User: The target is RsmD, a 16S rRNA guanine methyltransferase from a Paracoccaceae bacterium. Where does this 63-residue minibinder sit on it?

Target: MRISAGKFKGLKLHTPNPQKDKKTLRPTSGRIRESMFDILIHGPLGNLIVDSSVLDLFAGTGALGMEALSRGAKSATFIEKNKYNLSLLEINLSKAQAIDNSTVWHADATRLPPNKGHSHDLVFLDPPYRENLIEDGILSALNGGWLANECVLVIESGAPVPSSSHWSEQFARRYGTTYITLGVIEHH

Starting binder: MKLEPVEIPDSDEPVQIKIYRDGNNSFFVRPDPKDPNKLIATHYIFDEETGELKLIEILEIER

Co-folded model of the target and the binder:
């Protein structure tokens, strides 16, 4: 898997072994990631990447947050629960020399602590397995103060994302068995 | 040094990893879950010529 554009273009990321690991998060395909970033840069909400404060809520190897940094995001915060994925993230951040603009949490995205730092205006949600982590992750980040007013959510899922009172859907598109959904957070 | 699996400790509590850079050296620092007076750091060095990253060591540091 390689960063597709920007200052890290062509950088090869360390990823899990997909042939033998039935229990780990499968990486987002390069084509899906490229389509996602086309929407984020050229889509109906304008360029959401440049100068953004990114939260990669289910970071894995960091592919999404690192692509955003490569394409002009101001900063990225990476949340990862799995220690094996965290080691891959550390390797990838070091290879890109992207650590000056990065924050890393070893944490469960569905049970985040109160945020004592800056809030985030763009959030990636690519959880392993199921969409019930999507709502739990959004609520965790919202209740912990991680999300700025009108934060944009970028959700990758294997099924349509159920409606929620905590965000409003702006865009949804299917790419084979994958859905990309954009939402805007609703603070109540 | 050969590239080896990194042994980051398990953590039941949310932990912010402190990140430090000195040239091509990167350090990722967290509390030792077994000893509140110690920190654990993973230390990586990037080789610009080969594009390879080496894990140098896992360090225990007194607080």

Reply: It covers a target helix running from K83 to K95, a loop carrying I99 and D100, and a strand through H106. Binder residues 15 and 17 pair with that strand through backbone hydrogen bonds, while binder D10, R21 and R30 form salt bridges with target K83, D100 and E90, respectively. All structures and outcomes here are computed predictions, with nothing measured in a lab.

User: What happens with V to Y at position 15, S to N at position 26 and G to W at position 51?

Reply: Together they are predicted to be harmless but no improvement, so the starting binder stays. Y15 keeps the backbone bond to target H106 and adds packing there. N26 rests against target S94 and I99 without serine's hydrogen bond to S94, and position 51 still has no lasting contact. Binder I8 leaves the helix, perhaps offsetting the gains.

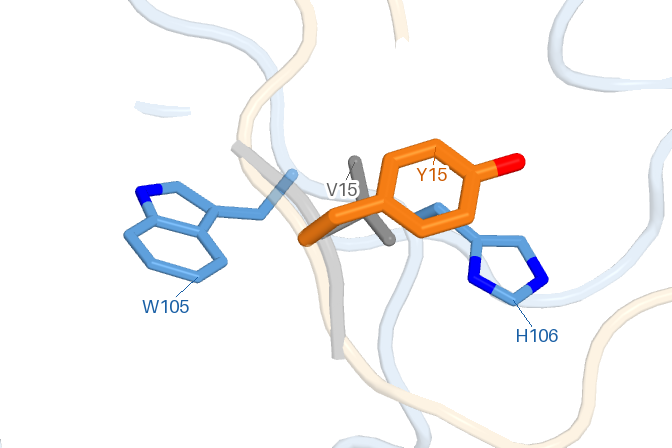
V to Y at position 15 beside target W105 and H106, with the old side chain gray, the new one orange and target residues blue. These views use one predicted model apiece and draw its polar contacts as dashes; the text follows the consensus of the predictions, so the two can differ.

User: And F to W at position 46?

Reply: The prediction is neutral, and the edit is not kept. Phenylalanine only grazes target K95 and Q97, and tryptophan just brushes Q97, so the larger ring seems to find little extra surface.

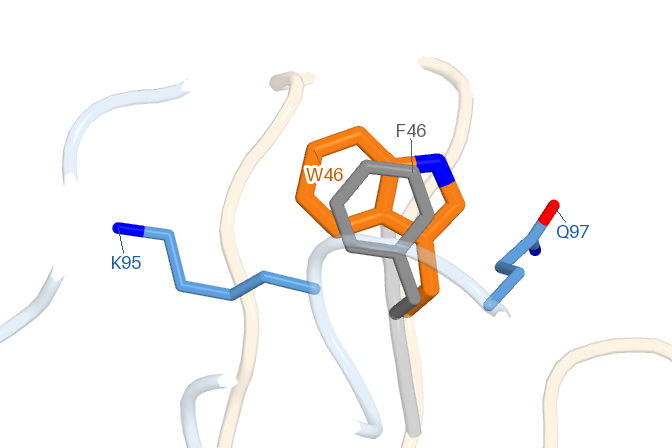
F to W at position 46, with target K95 and Q97.

User: What about R to E at position 21?

Reply: This is predicted to destabilize the complex and is dropped. Glutamate touches target I99, but it replaces the salt bridge to target D100 with two neighboring negative charges, which probably repel.

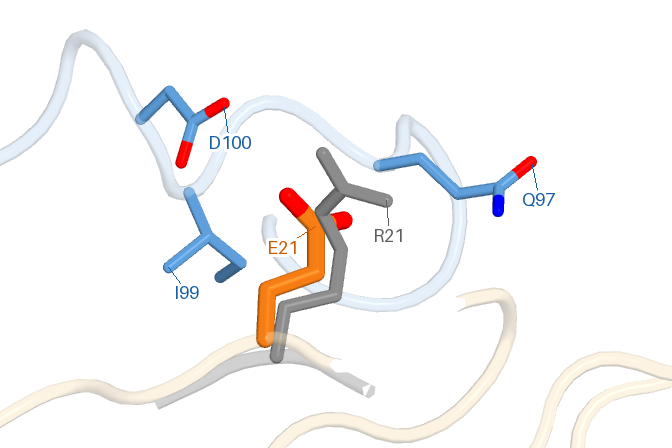
R to E at position 21, with target Q97, I99 and D100.

User: How about V to L at position 15, R to I at position 21 and F to L at position 46?

Reply: The set is predicted to be very harmful, so the starting binder remains. L15 preserves its backbone bond, and L46 leans on target Q97. I21 meets target I99 but cannot form the D100 salt bridge. That loss is a plausible cause, though the three edits are not separated.

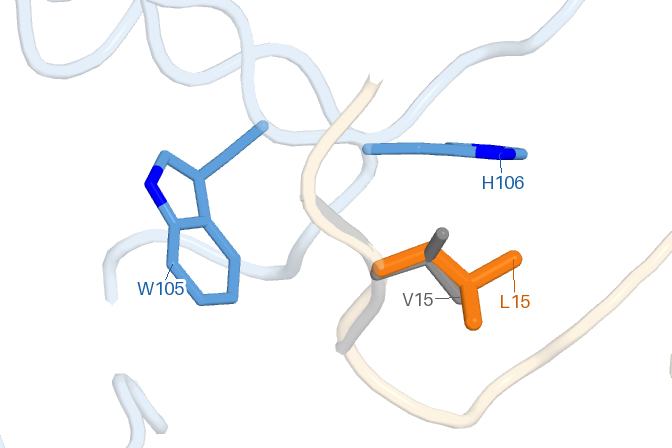
V to L at position 15, with target W105 and H106.

User: What does V to I at position 15 do?

Reply: It is predicted to stabilize the complex, making this the best design so far. The backbone bond to target H106 is unchanged. Farther away, binder P5 gains packing with target L88 and binder V6 a backbone hydrogen bond to target S87, while binder T42 and Y44 lose hydrogen bonds to target E90. Isoleucine suits an extended backbone, but so does valine, and the local contacts do not explain the gain.

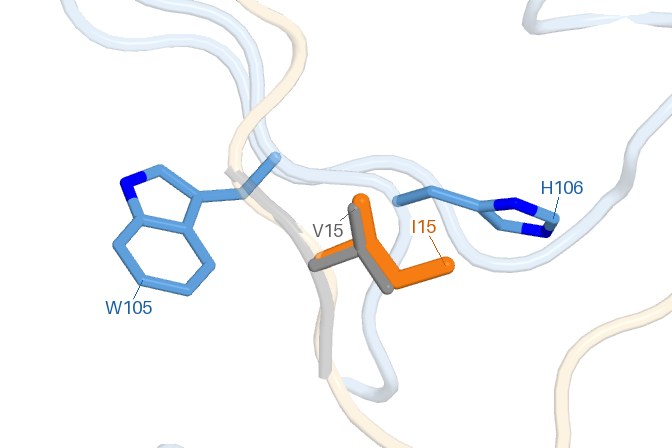
V to I at position 15, with target W105 and H106.

User: From there, what about E to R at position 4, E to L at position 13 and F to A at position 28?

Reply: These are predicted to destabilize the complex greatly and are discarded. Positions 4 and 13 make little contact before or after. F28 lies against target E90 and I99, whereas alanine reaches only E90. The binder shifts, and its N-terminal loop loses helix contacts. Removing the ring may take away a support, although the charge edits could also matter.

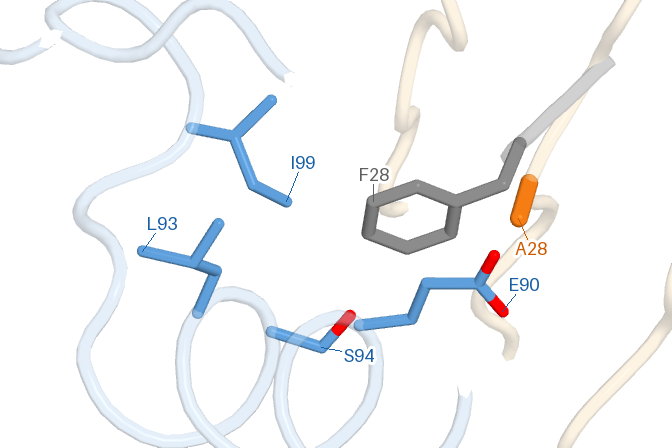
F to A at position 28, with target E90, L93, S94 and I99.

User: And I to M at position 19 with L to Y at position 53?

Reply: Predicted stability is about the same, so neither is kept. Flexible M19 adds target S102 and T103 to its contacts with I99 and V104. Y53 retains target S94 and K95 but loses I91. Hydrogen bonds to target E90 return as the binder's N-terminal loop loses contacts, suggesting an even trade.

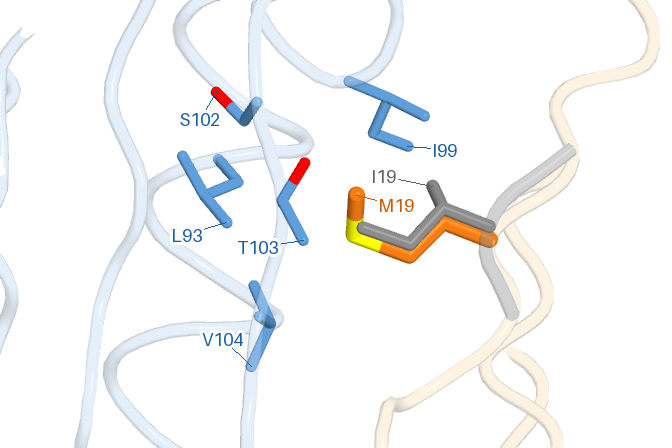
I to M at position 19, with target L93, I99, S102, T103 and V104.

User: What comes of L to V at position 3, P to Q at position 5 and R to F at position 30?

Reply: The combination is predicted to be very harmful and is rejected. Beforehand, binder L3 touches target H14 and I91, P5 nestles against target Y84 and L88, and R30 pairs with target E90. Afterward, the binder cannot be placed reliably. Poorer nonpolar packing and the missing positive charge are both possible causes.

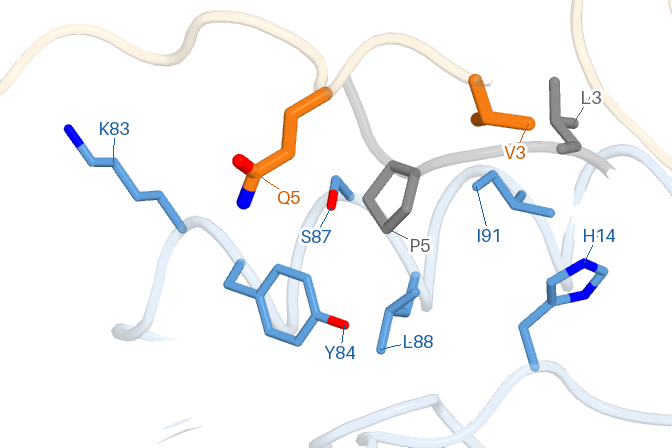
P to Q at position 5 and L to V at position 3, with target H14, Y84, L88 and I91.

User: How do L to I at position 3 and Q to R at position 16 fare?

Reply: They are predicted to be helpful, and both join I15 in the best design so far. I3 still contacts target I91 and packs against target H14 in place of a backbone hydrogen bond. R16 lies on target T103 and W105, as glutamine does. This design alone cannot divide the credit.

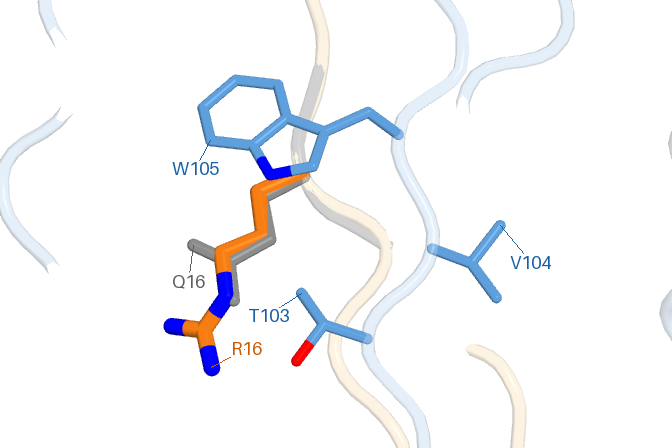
Q to R at position 16, with target T103, V104 and W105.

User: What about the reverse edit alone, R to Q at position 16?

Reply: Reverting is predicted to be harmful, so R16 stays. Both side chains touch target T103 and W105, leaving the difference unexplained by contact partners. Arginine's flat, charged tip may interact better with the tryptophan ring in this setting.

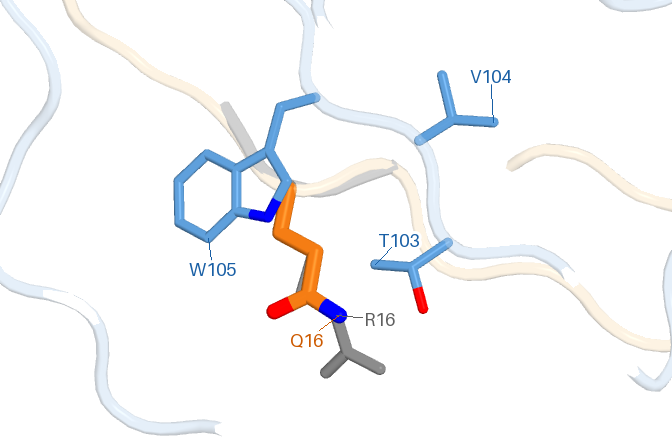
R to Q at position 16, with target T103, V104 and W105.

User: And D to N at position 10 with I to L at position 19?

Reply: The pair is predicted to be harmless, without a gain, and is not carried forward. N10 swaps the salt bridge to target K83 for a hydrogen bond. L19 keeps target I99 and V104 and adds S102. Either the charge is dispensable or new packing compensates.

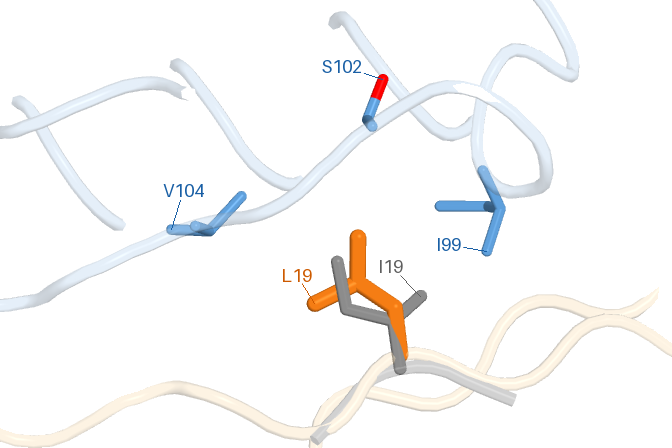
I to L at position 19, with target I99, S102 and V104.

User: What happens with P to F at position 9, P to W at position 14 and I to F at position 17?

Reply: They are predicted to destabilize the complex severely and are dropped. Binder P9 is peripheral, but P14 fits against target W105 and P113, and I17 both packs and pairs backbones with target V104. No dependable arrangement emerges after the edits. Three bulky rings may crowd this region, and losing two prolines may loosen the loop.

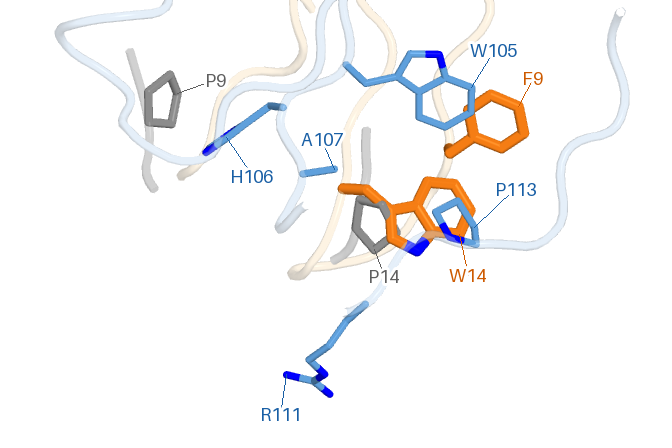
P to W at position 14 and P to F at position 9, with target W105, H106, A107, R111 and P113.

User: What about L to R at position 53?

Reply: Arginine is predicted to be harmful, so leucine stays. R53 keeps target S94 and K95 and hydrogen-bonds to the S94 backbone, but loses target I91. The neutral design containing Y53 also loses I91, so a positive charge near target K95 may be the better explanation.

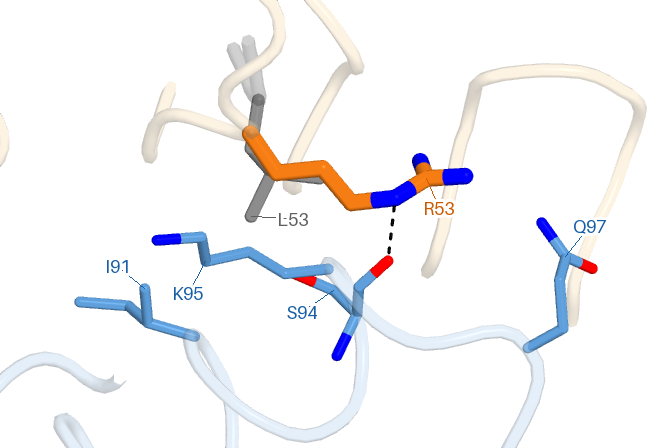
L to R at position 53, with target I91, S94, K95 and Q97.

User: And F to V at position 46?

Reply: This edit is predicted to make little difference and is not kept. The side chain's contact moves from target Q97 to S94 and K95. Hydrogen bonds to target E90 return while binder I3 and V6 lose contacts, apparently balancing out.

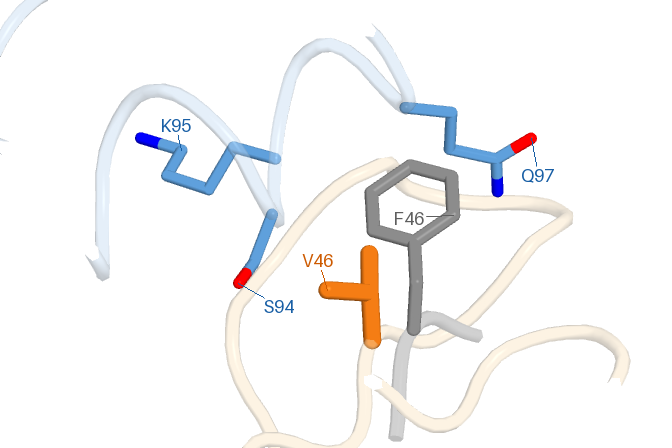
F to V at position 46, with target S94, K95 and Q97.

User: What do K to E at position 2, R to Q at position 16 and I to N at position 19 do?

Reply: Together they are predicted to stabilize the complex, and all are kept. N19 retains target I99 and trades packing against V104 for a hydrogen bond to the target's S102 backbone. K2 has no lasting contact, whereas E2 brushes target K12 and H14, where a negative charge may help. Q16 still touches target T103 and W105. Since that edit alone is predicted to hurt, one or both of the others probably outweigh it.

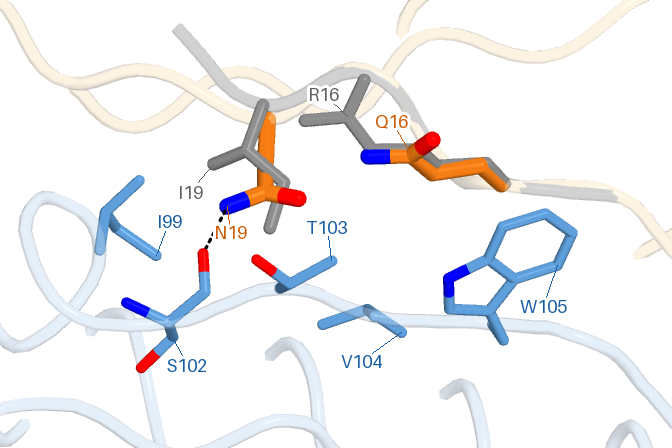
I to N at position 19 and R to Q at position 16, with target I99, S102, T103, V104 and W105.

User: Which design is best overall?

Reply: That one, whose complex is predicted to be far more stable than the starting one, with a confidently modelled interface. It differs from the start by E2, I3, I15 and N19.

Final binder: MEIEPVEIPDSDEPIQIKNYRDGNNSFFVRPDPKDPNKLIATHYIFDEETGELKLIEILEIER

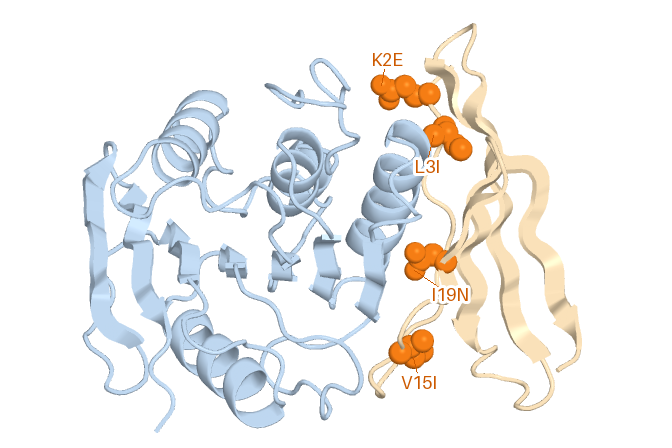
The whole final complex, with the target pale blue, the binder pale orange and side chains that differ from the start as orange spheres.

User: What does this target want from a binder?

Reply: The predictions favor an extended binder segment pairing with target V104 and H106, with isoleucines at 15 and 17 and proline at 14. Arginine beats glutamine at 16 in the direct comparison, though it is untested alongside E2 and N19. Position 19 accepts several nonpolar side chains, but the best design has asparagine bonding to the target backbone.

Along the target helix, the favored design uses nonpolar I3, P5, I8, F28 and L53, while positive R21 and R30 meet target D100 and E90. Binder position 46 tolerates both larger and smaller nonpolar residues.

The predictions argue against a negative charge at 21 and arginine at 53. Less certainly, because the edits come in groups, they disfavor removing the charge at 21 or 30, replacing P5, shrinking F28, or putting aromatic rings at 9, 14 and 17 together.